Editing a minibinder against a Pseudomonas HEPN AbiU2-like protein

The target is a HEPN AbiU2-like domain-containing protein from Pseudomonas.

Target sequence: MDNQDLNQLREKFDHFRKECIWITNCYNLYRTLYEGGEATDAVLVRVAPAFFHDLNRIIVEHILLQICKITDPAGSGRRQNLTVDSLNKDLKALGLLSQDLIDRAAELEGYRTLVVLARNRLISHLDWHSVQEGKPLGAHEAGEVSRFFACLFRYTDLVGEACGAGPLDYSVSACQGDAIDLLRALRNSFQS

Starting minibinder sequence: MKKKKNNFEYLYAKYVYKNRLKDYFKDEEDFVEYMRGLFSHLEFFESKEYLDEVFSDAYKEMKS

Structure prediction before any mutation:
């Protein structure tokens, strides 16, 4: 095994994991604001209903685009996409691609199919015929996004195991000035 | 089905109804369709059945 090629894979994977952390942070932001319970949701609607509706859309659309980004095909030469497909190709070239990695990647790419249709509908709203021919995607089981992230974390764990990269520390995701601090401030504004 | 009362979608739907222009919504179906458009980005995150039930329940509460 060529140590230079393995080191390149590890650097690529480190960048990939940072993108996964960002997407996870966006999803955690969404859950904190909009799935934090009835009292929290009431505060949002009371304080700034139009703003929080806009933010709901912005966060969700960003998550959809980011999921597509990391599940895109690796590309053909001109620009290297940092994706599940790209990592699997590197792993295969080094003899490190297990069946578990193949299966997890296929599952992640299956979610991409649903997300691409939703993304294209959101982007293509100016093309009236395209919008009218689109099928709704909301007829799937609840928690599909949660299952995507569970699969994503399992995939990244398997890649880290295969290439000997240390785990990234996800425990530092809570920090000052995050959504929990915002919600605390908003709730406190009604005490006067 | 997830809990649908007093979540953001439900509360926002009631807000929209409360602040509507007079006679803007002809009936429940018109309201649900309008609200589904405002939350179309959630179709991957939540089932269509869930969203329709949330908006229908909000309409019925506001009309009662």
């Amino acid at each position: 095994m060529d140590n230079q090629d393995l080191n390149q894979l590890r650097e690529k994977f480190d960048h990939f994991r940072k993108e996964c952390i960002w997407i996870t942070n966006c999803y955690n932001l969404y859950r904190t604001l909009y799935e934090g319970g009835e009292a929290t949701d009431a505060v949002l609607v009371r304080v700034a209903p139009a703003f929080f509706h806009d933010l709901n859309r912005i966060i969700v659309e960003h998550i959809l685009l980011q999921i597509c980004k990391i599940t895109d095909p690796a590309g053909s030469g001109r620009r290297q996409n940092l994706t599940v497909d790209s990592l699997n190709k590197d792993l295969k070239a080094l003899g490190l691609l297990s069946q578990d990695l193949i299966d997890r990647a296929a599952e992640l790419e299956g979610y991409r199919t649903l997300v691409v249709l939703a993304r294209n509908r959101l982007i293509s709203h100016l093309d009236w015929h395209s919008v009218q021919e689109g099928k709704p995607l909301g007829a799937h089981e609840a928690g599909e996004v949660s299952r995507f992230f569970a699969c994503l974390f399992r995939y990244t764990d398997l890649v880290g195991e295969a290439c000997g990269a240390g785990p990234l520390d996800y425990s530092v995701s809570a920090c000052q000035g995050d959504a929990i601090d915002l919600l605390r401030a908003l709730r406190n504004s009604f005490q006067s | 089905m997830k809990k649908k009362k007093n979540n953001f979608e439900y509360l926002y739907a009631k807000y929209v109804y409360k602040n509507r222009l007079k006679d803007y919504f002809k009936d429940e179906e018109d309201f649900v369709e309008y609200m589904r458009g405002l939350f179309s980005h959630l179709e991957f995150f939540e089932s269509k059945e869930y969203l329709d039930e949330v908006f229908s329940d909000a309409y019925k509460e506001m009309k009662s």

All structures here are computed, as is every verdict on whether an edit strengthens, weakens or preserves binding.

The first variant applies L11Y+Y12H+F45T to the starting design, our initial reference, and predicted binding is far weaker. In the reference, binder Leu11 lies against target Asp41, Ala42 and Val45, binder Tyr12 against target Pro49 and His53, and binder Phe45 among target Tyr27, Tyr30, Val60, Ile63 and Val145. The variant cannot be placed reliably. A small, polar threonine probably underfills that hydrophobic pocket, although any of the edits could contribute.

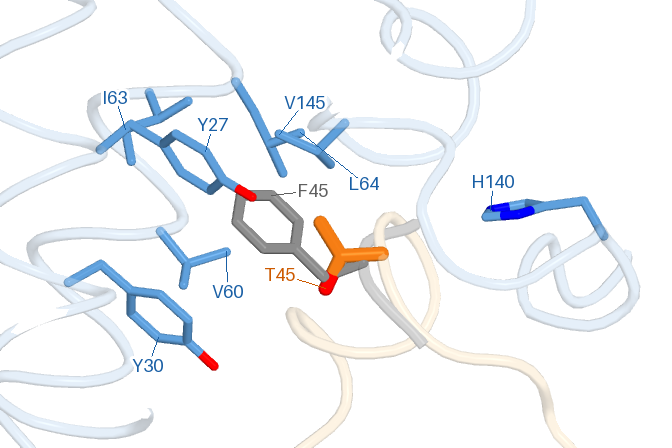
F45T is overlaid on the reference pose, with the old side chain gray, the new one orange, and target residues including Tyr27, Tyr30 and Val60 blue. Dashes in these pictures mark polar contacts in a single prediction; the discussion ignores those that don't recur across predictions.

With F8A+Y12K+F45Y, predicted affinity decreases sharply, and no dependable pose emerges. Phe8, on the binder's first helix, normally nestles among target Tyr34, Asp41, Leu44, Val45, Phe52 and His53. Alanine removes that ring, lysine replaces another with a flexible charged chain, and tyrosine brings a hydroxyl to the Phe45 pocket. Each is a plausible cost.

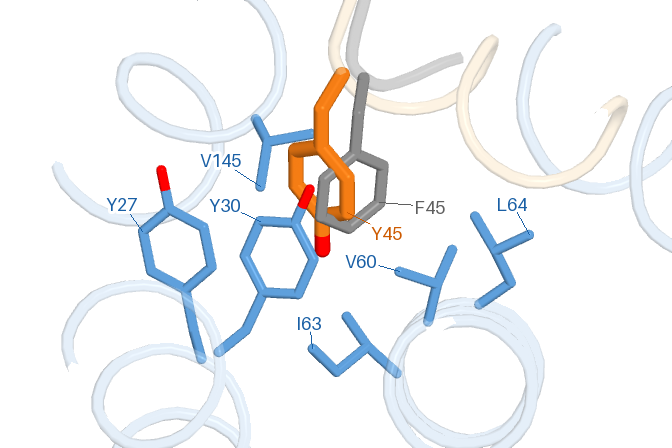
F45Y is overlaid on the reference pose among target Tyr27, Tyr30, Ile63 and Val145.

The variant N6S+F39L+F44A ranks lower than the reference. Before the edits, binder Asn6 touches target Glu38, binder Phe39 touches target His53, and binder Phe44, on the second helix, reaches target Leu64, Leu114, Val115, His140 and Val145. Shrinking both phenylalanines may sacrifice nonpolar packing, but the new pose is too uncertain to confirm this.

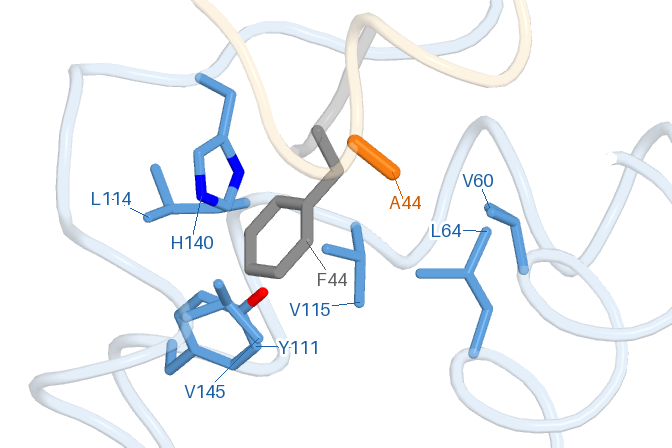
F44A is shown with target Leu64, Leu114, Val115 and His140.

Predicted affinity is about unchanged by N6I+L38K+S47T, so the reference stays. Binder Ile6 still meets target Glu38, and binder Thr47 only grazes target His140, as serine does. Binder Lys38 keeps both the packing and the hydrogen bond to target His53. That bond uses the backbone, which may explain the tolerance for another side chain.

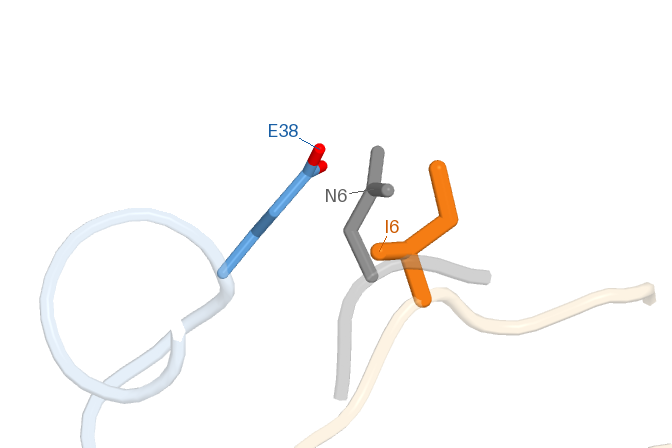
N6I appears beside target Glu38.

Next, E43V+F44V ranks about level with the reference and is not adopted. Both binder positions lose their backbone hydrogen bonds to target His140. Binder Val43 leaves target Pro136 and merely brushes Leu137, while binder Val44 retains only target Leu64. Despite its many neighbors, the ring at position 44 seems dispensable in this setting.

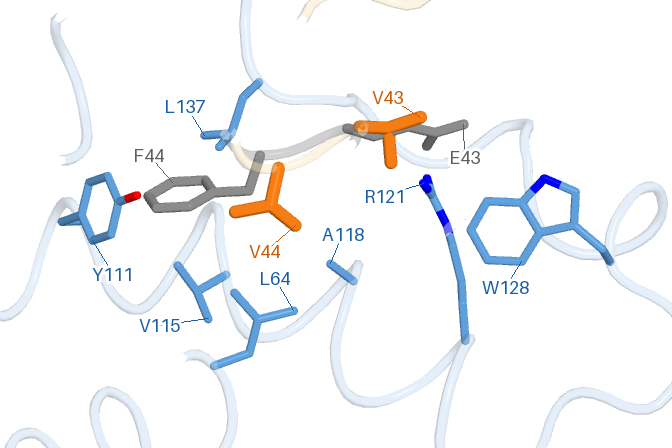
F44V and E43V are drawn with target Leu64, Ala118, Arg121 and Leu137.

The calculation disfavors L11H+H41F+L42H. Binder His11 keeps the leucine's neighbors, but sets a polar ring against target Ala42 and Val45. Binder Phe41 still lies along target Asn56, Arg57 and Val60, without the histidine's hydrogen bond to Asn56. Binder His42 now bonds to that asparagine while staying against target Tyr30. The replacement bond apparently does not offset the combined changes in polarity.

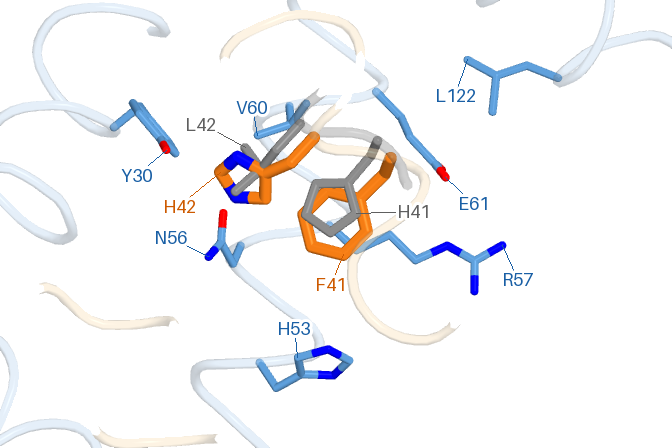
H41F and L42H are shown near target Tyr30, Asn56, Arg57 and Val60.

For F8Y+F44L+F45H, predicted binding is much weaker, and the new contacts cannot be read with confidence. Binder positions 8 and 45 remain aromatic, yet each gains polar atoms where phenylalanine lies in largely hydrophobic surroundings. Burying such atoms without partners is costly, so having a ring may not be enough. The leucine's share is unresolved.

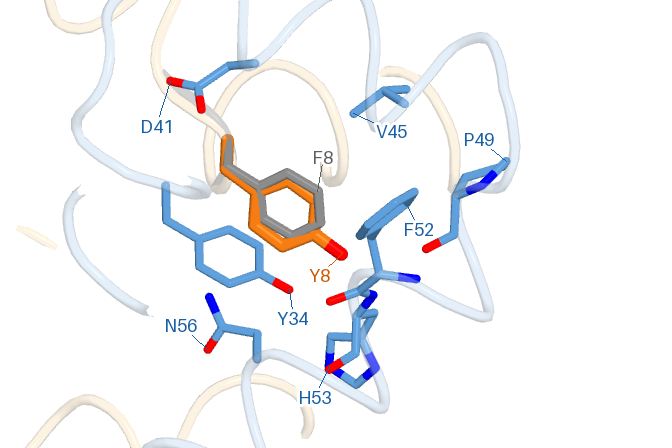
F8Y is superimposed on the reference pose beside target Tyr34, Asp41, Phe52 and His53.

The pair F8N+L42Q ranks far lower, with no trustworthy placement. Polar amides replace both the binder ring beside target Tyr34 and Phe52 and the binder leucine on target Tyr30. Amides interact well with water and probably gain little by covering these aromatic surfaces.

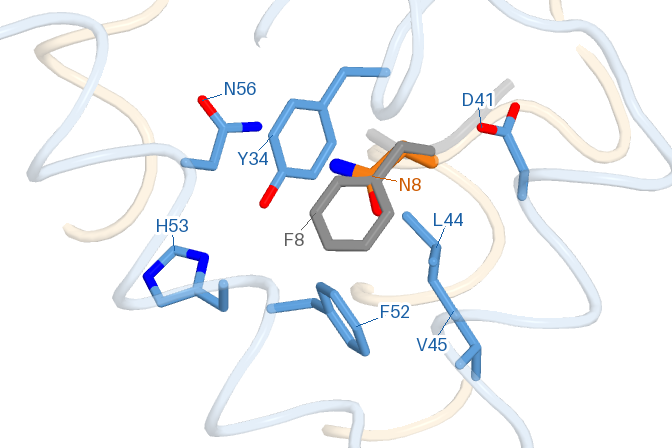
F8N is drawn among target Tyr34, Leu44, Val45 and Phe52.

With K2R+S40A+K48Q, predicted affinity increases, and this variant becomes the reference. Previously, binder Lys2 and Ser40 skim target Glu35 and Leu122, respectively, and binder Lys48 rests on target Pro136. Now Arg2 and Ala40 have no lasting target partner, and Gln48 hardly reaches the proline. The contacts do not explain the gain, though alanine might stabilize the binder's second helix.

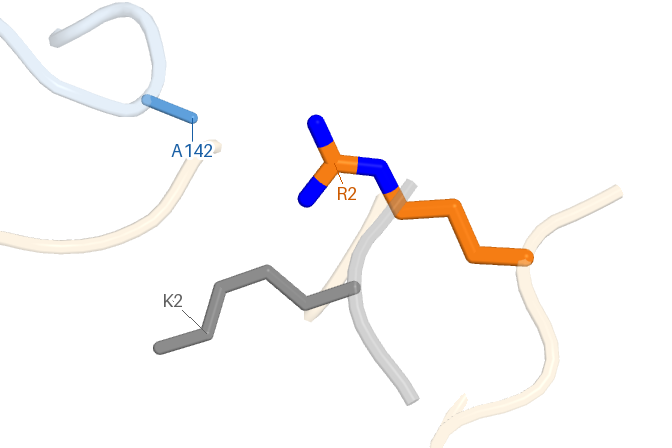
K2R is shown near target Ala142, with the old binder overlaid on the new pose.

Adding N7S+Y12F+A40L leaves predicted binding much the same, and the edits are not kept. Binder position 7 still only skims target Asp41. Binder Phe12 covers target Pro49 and His53 just as tyrosine does, suggesting that the hydroxyl matters little. Binder Leu40 picks up target Leu122 and Leu137, a reminder that extra contacts need not improve a design.

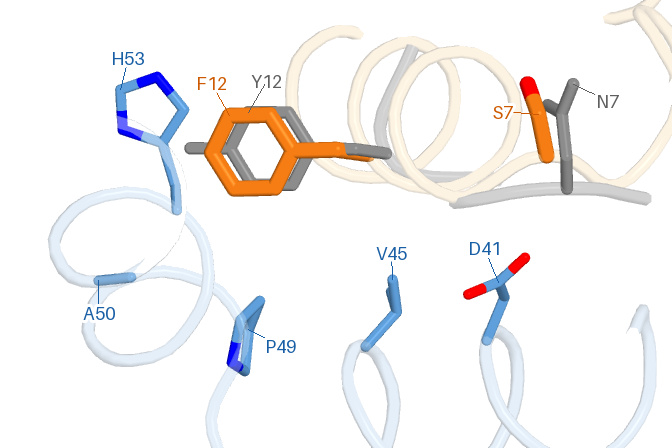
Y12F and N7S appear with target Asp41, Pro49 and His53.

The variant R2M+F8M+S47T is strongly disfavored by the calculation, and its pose is uncertain. In the reference, binder loop residues Arg2 and Ser47 have little or no contact with the target, so suspicion falls on Phe8. Methionine is hydrophobic, but its flexible chain may be a poor substitute for a flat ring beside target Tyr34, Phe52 and His53.

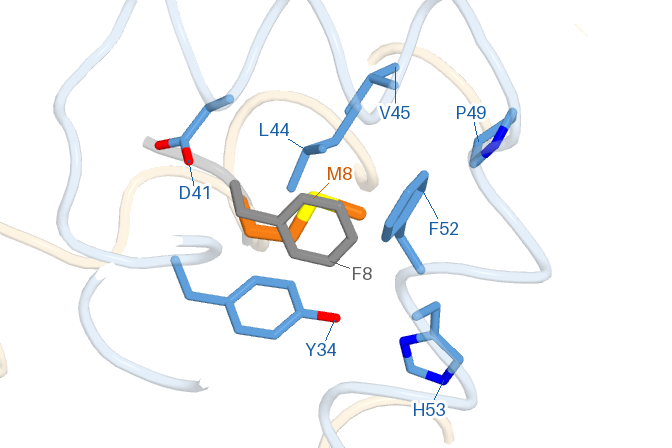
F8M is shown among target Tyr34, Val45, Phe52 and His53.

Predicted affinity is far lower for E43D+F45A+S47A, which yields no reliable complex. Aspartate shortens the binder side chain lying on target Pro136, and binder Ser47 has only a glancing contact with target His140 to lose. The likeliest cost is emptying the pocket around binder Phe45, although that edit is not isolated.

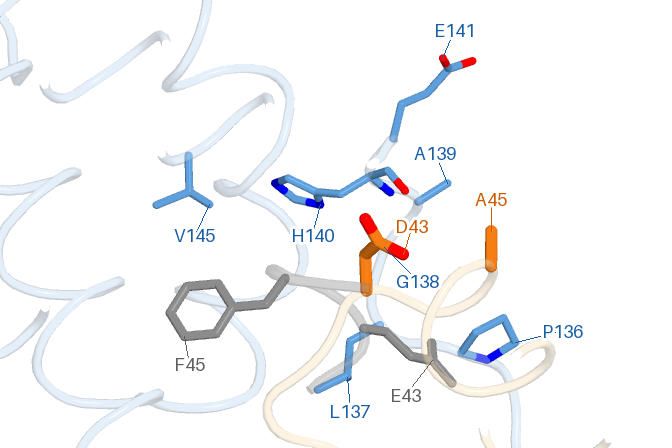
F45A and E43D are overlaid on the reference pose near target Pro136, His140 and Val145.

The combination Y12F+A40E+F44V ranks far below the reference. Its pose is unsettled, whereas the reference has binder Phe44 against target Leu64, Ala118, Leu122 and Leu137. Both Y12F and F44V appear in earlier neutral variants, which points toward A40E. Since leucine at binder position 40 reaches target Leu122 and Leu137, glutamate might put a charge against nonpolar surface. The edits could also be harmful only in combination.

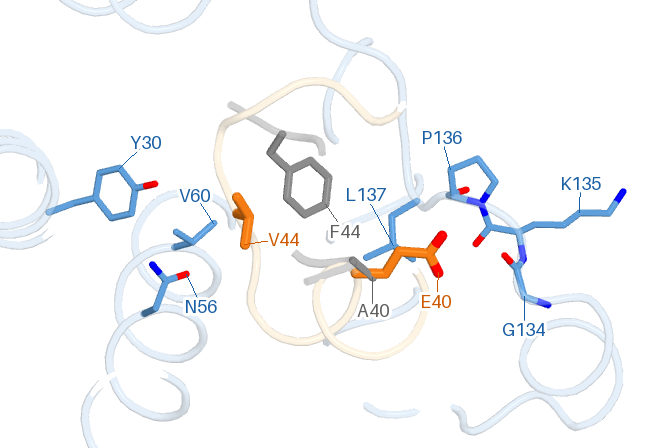
F44V and A40E are superimposed on the reference pose with target Tyr30, Val60, Pro136 and Leu137.

With M1Q+L38E+E46K, predicted binding is stronger, and all three edits pass into the reference. Binder Glu46, in the loop after the second helix, sits near the like charge of target Glu35, and lysine turns that repulsion into a salt bridge. This is the most plausible source of the gain, because binder Gln1 makes no stable contact and binder Glu38 preserves the leucine's interactions with target His53. Packing also shifts around binder positions 41, 42 and 44.

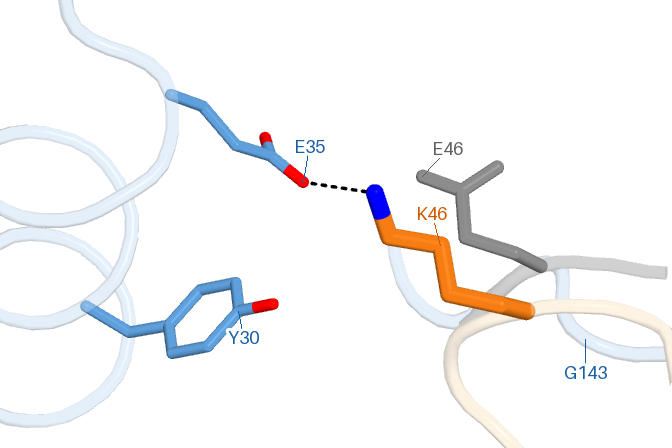
E46K is drawn with target Tyr30, Glu35 and Gly143.

The calculation favors F44I+Y50W, which becomes the reference in turn. Binder Phe44 at this stage contacts target Leu64, Tyr111, Leu114, Val115 and Val145. Isoleucine keeps only Leu64 of these, and the backbone hydrogen bond moves from target Glu144 to His140. Nearby, binder Glu43 gains contact with target Ala118. Position 50, on the binder's third helix, has no persistent target contact with either ring. A better local fit or a steadier binder fold is possible, but the contacts do not decide the matter.

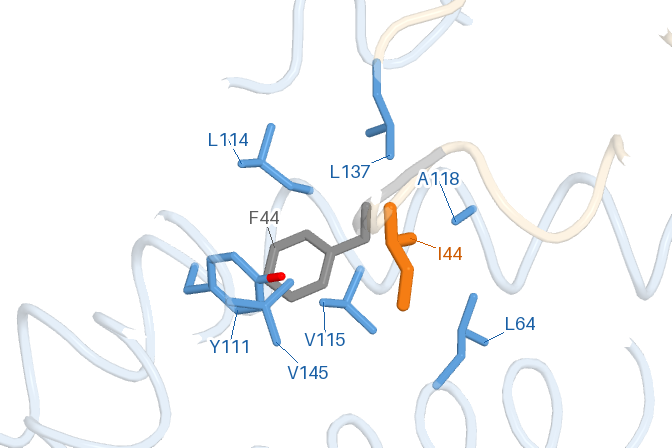
F44I is shown with target Leu64, Tyr111, Leu114 and Val115.

On adding N19E+K22P, predicted affinity decreases greatly. Neither binder position engages the target steadily, before or after, so the effect is probably indirect. Proline restricts the backbone of the loop following the first helix, and both edits make the region more negative. Elsewhere, the reference's salt bridge between binder Lys3 and target Glu38 disappears.

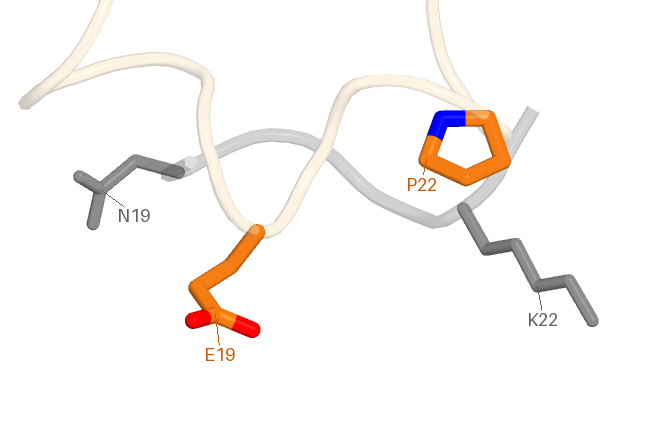
N19E and K22P are shown with the old binder overlaid on the new pose and no target residue near enough to draw.

The variant E9P+R20L+E43L ranks lower. Binder Glu43 in the reference lies against target Ala118, Arg121 and Leu137 and forms a salt bridge with the arginine. Leucine still touches Arg121 but cannot pair with its charge, and the bridge from binder Lys3 is also lost. Binder positions 9 and 20 have little or no target contact, though proline could disturb the first helix.

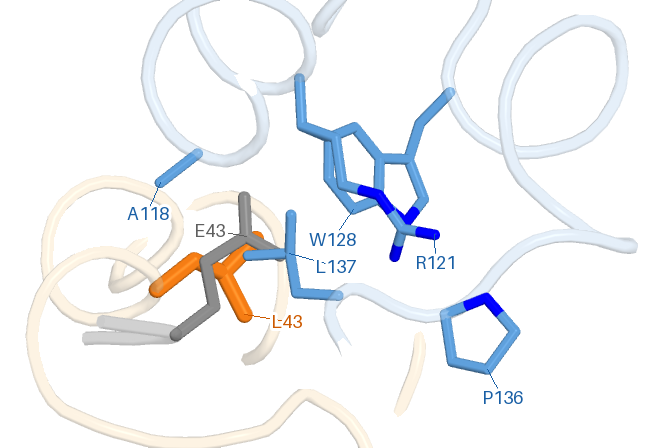
E43L appears beside target Ala118, Arg121 and Leu137.

For K3E+N7T+E43L, predicted binding is weaker. Binder Glu3 loses the lysine's salt bridge to target Glu38, and binder Leu43 keeps only target Leu137, giving up the bridge to Arg121. Binder position 7 remains marginal beside target Asp41. Losing these charge pairs is a reasonable explanation. However, E43L never occurs alone, and E43V is tolerated in an earlier design that lacks the Arg121 bridge, so the glutamate's value may depend on context.

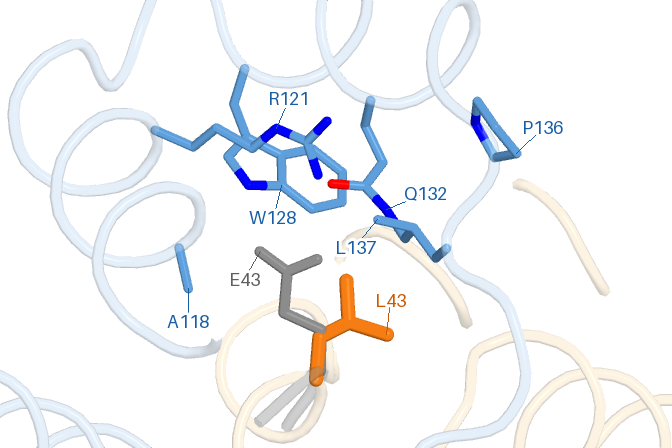
E43L is drawn with target Arg121, Trp128, Gln132 and Leu137.

The best design overall carries M1Q+K2R+L38E+S40A+F44I+E46K+K48Q+Y50W. Its predicted affinity is far higher than that of the starting design, and its interface is modelled with confidence.

Final sequence: QRKKKNNFEYLYAKYVYKNRLKDYFKDEEDFVEYMRGEFAHLEIFKSQEWLDEVFSDAYKEMKS

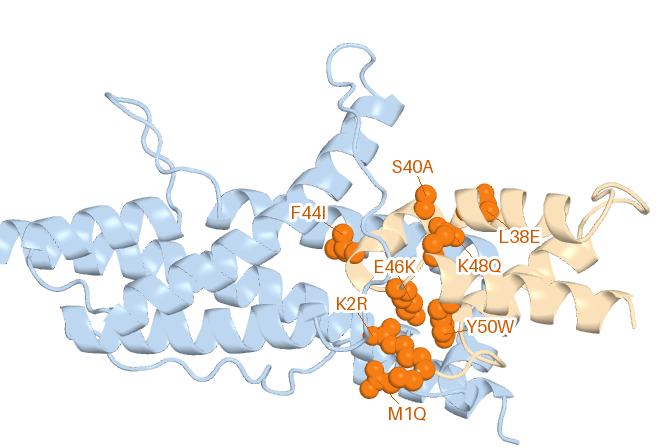
The whole final complex shows the target in pale blue and the binder in pale orange, with side chains that differ from the start as orange spheres.

Against this target, the predictions favor a binder with two phenylalanine anchors: Phe8 beside target Tyr34, Phe52 and His53, and Phe45 among target Tyr27, Tyr30, Val60 and Ile63. Every variant that replaces either ranks far lower, though always with other edits present. Around them, the favored designs keep a leucine at binder position 11, aromatic rings at 12, 15 and 39, a histidine at 41 that bonds to target Asn56, and a leucine at 42 on target Tyr30. Binder position 44 can hold a smaller hydrophobic residue such as isoleucine against target Leu64, and binder position 38 accepts varied side chains while its backbone bonds to target His53.

At the rim, the predictions favor complementary charges, with binder Lys3, Glu43 and Lys46 facing target Glu38, Arg121 and Glu35, respectively. They argue against smaller, more flexible or more polar anchors and, more tentatively, against an acid at binder position 40 or 46 and proline in or just after the first helix.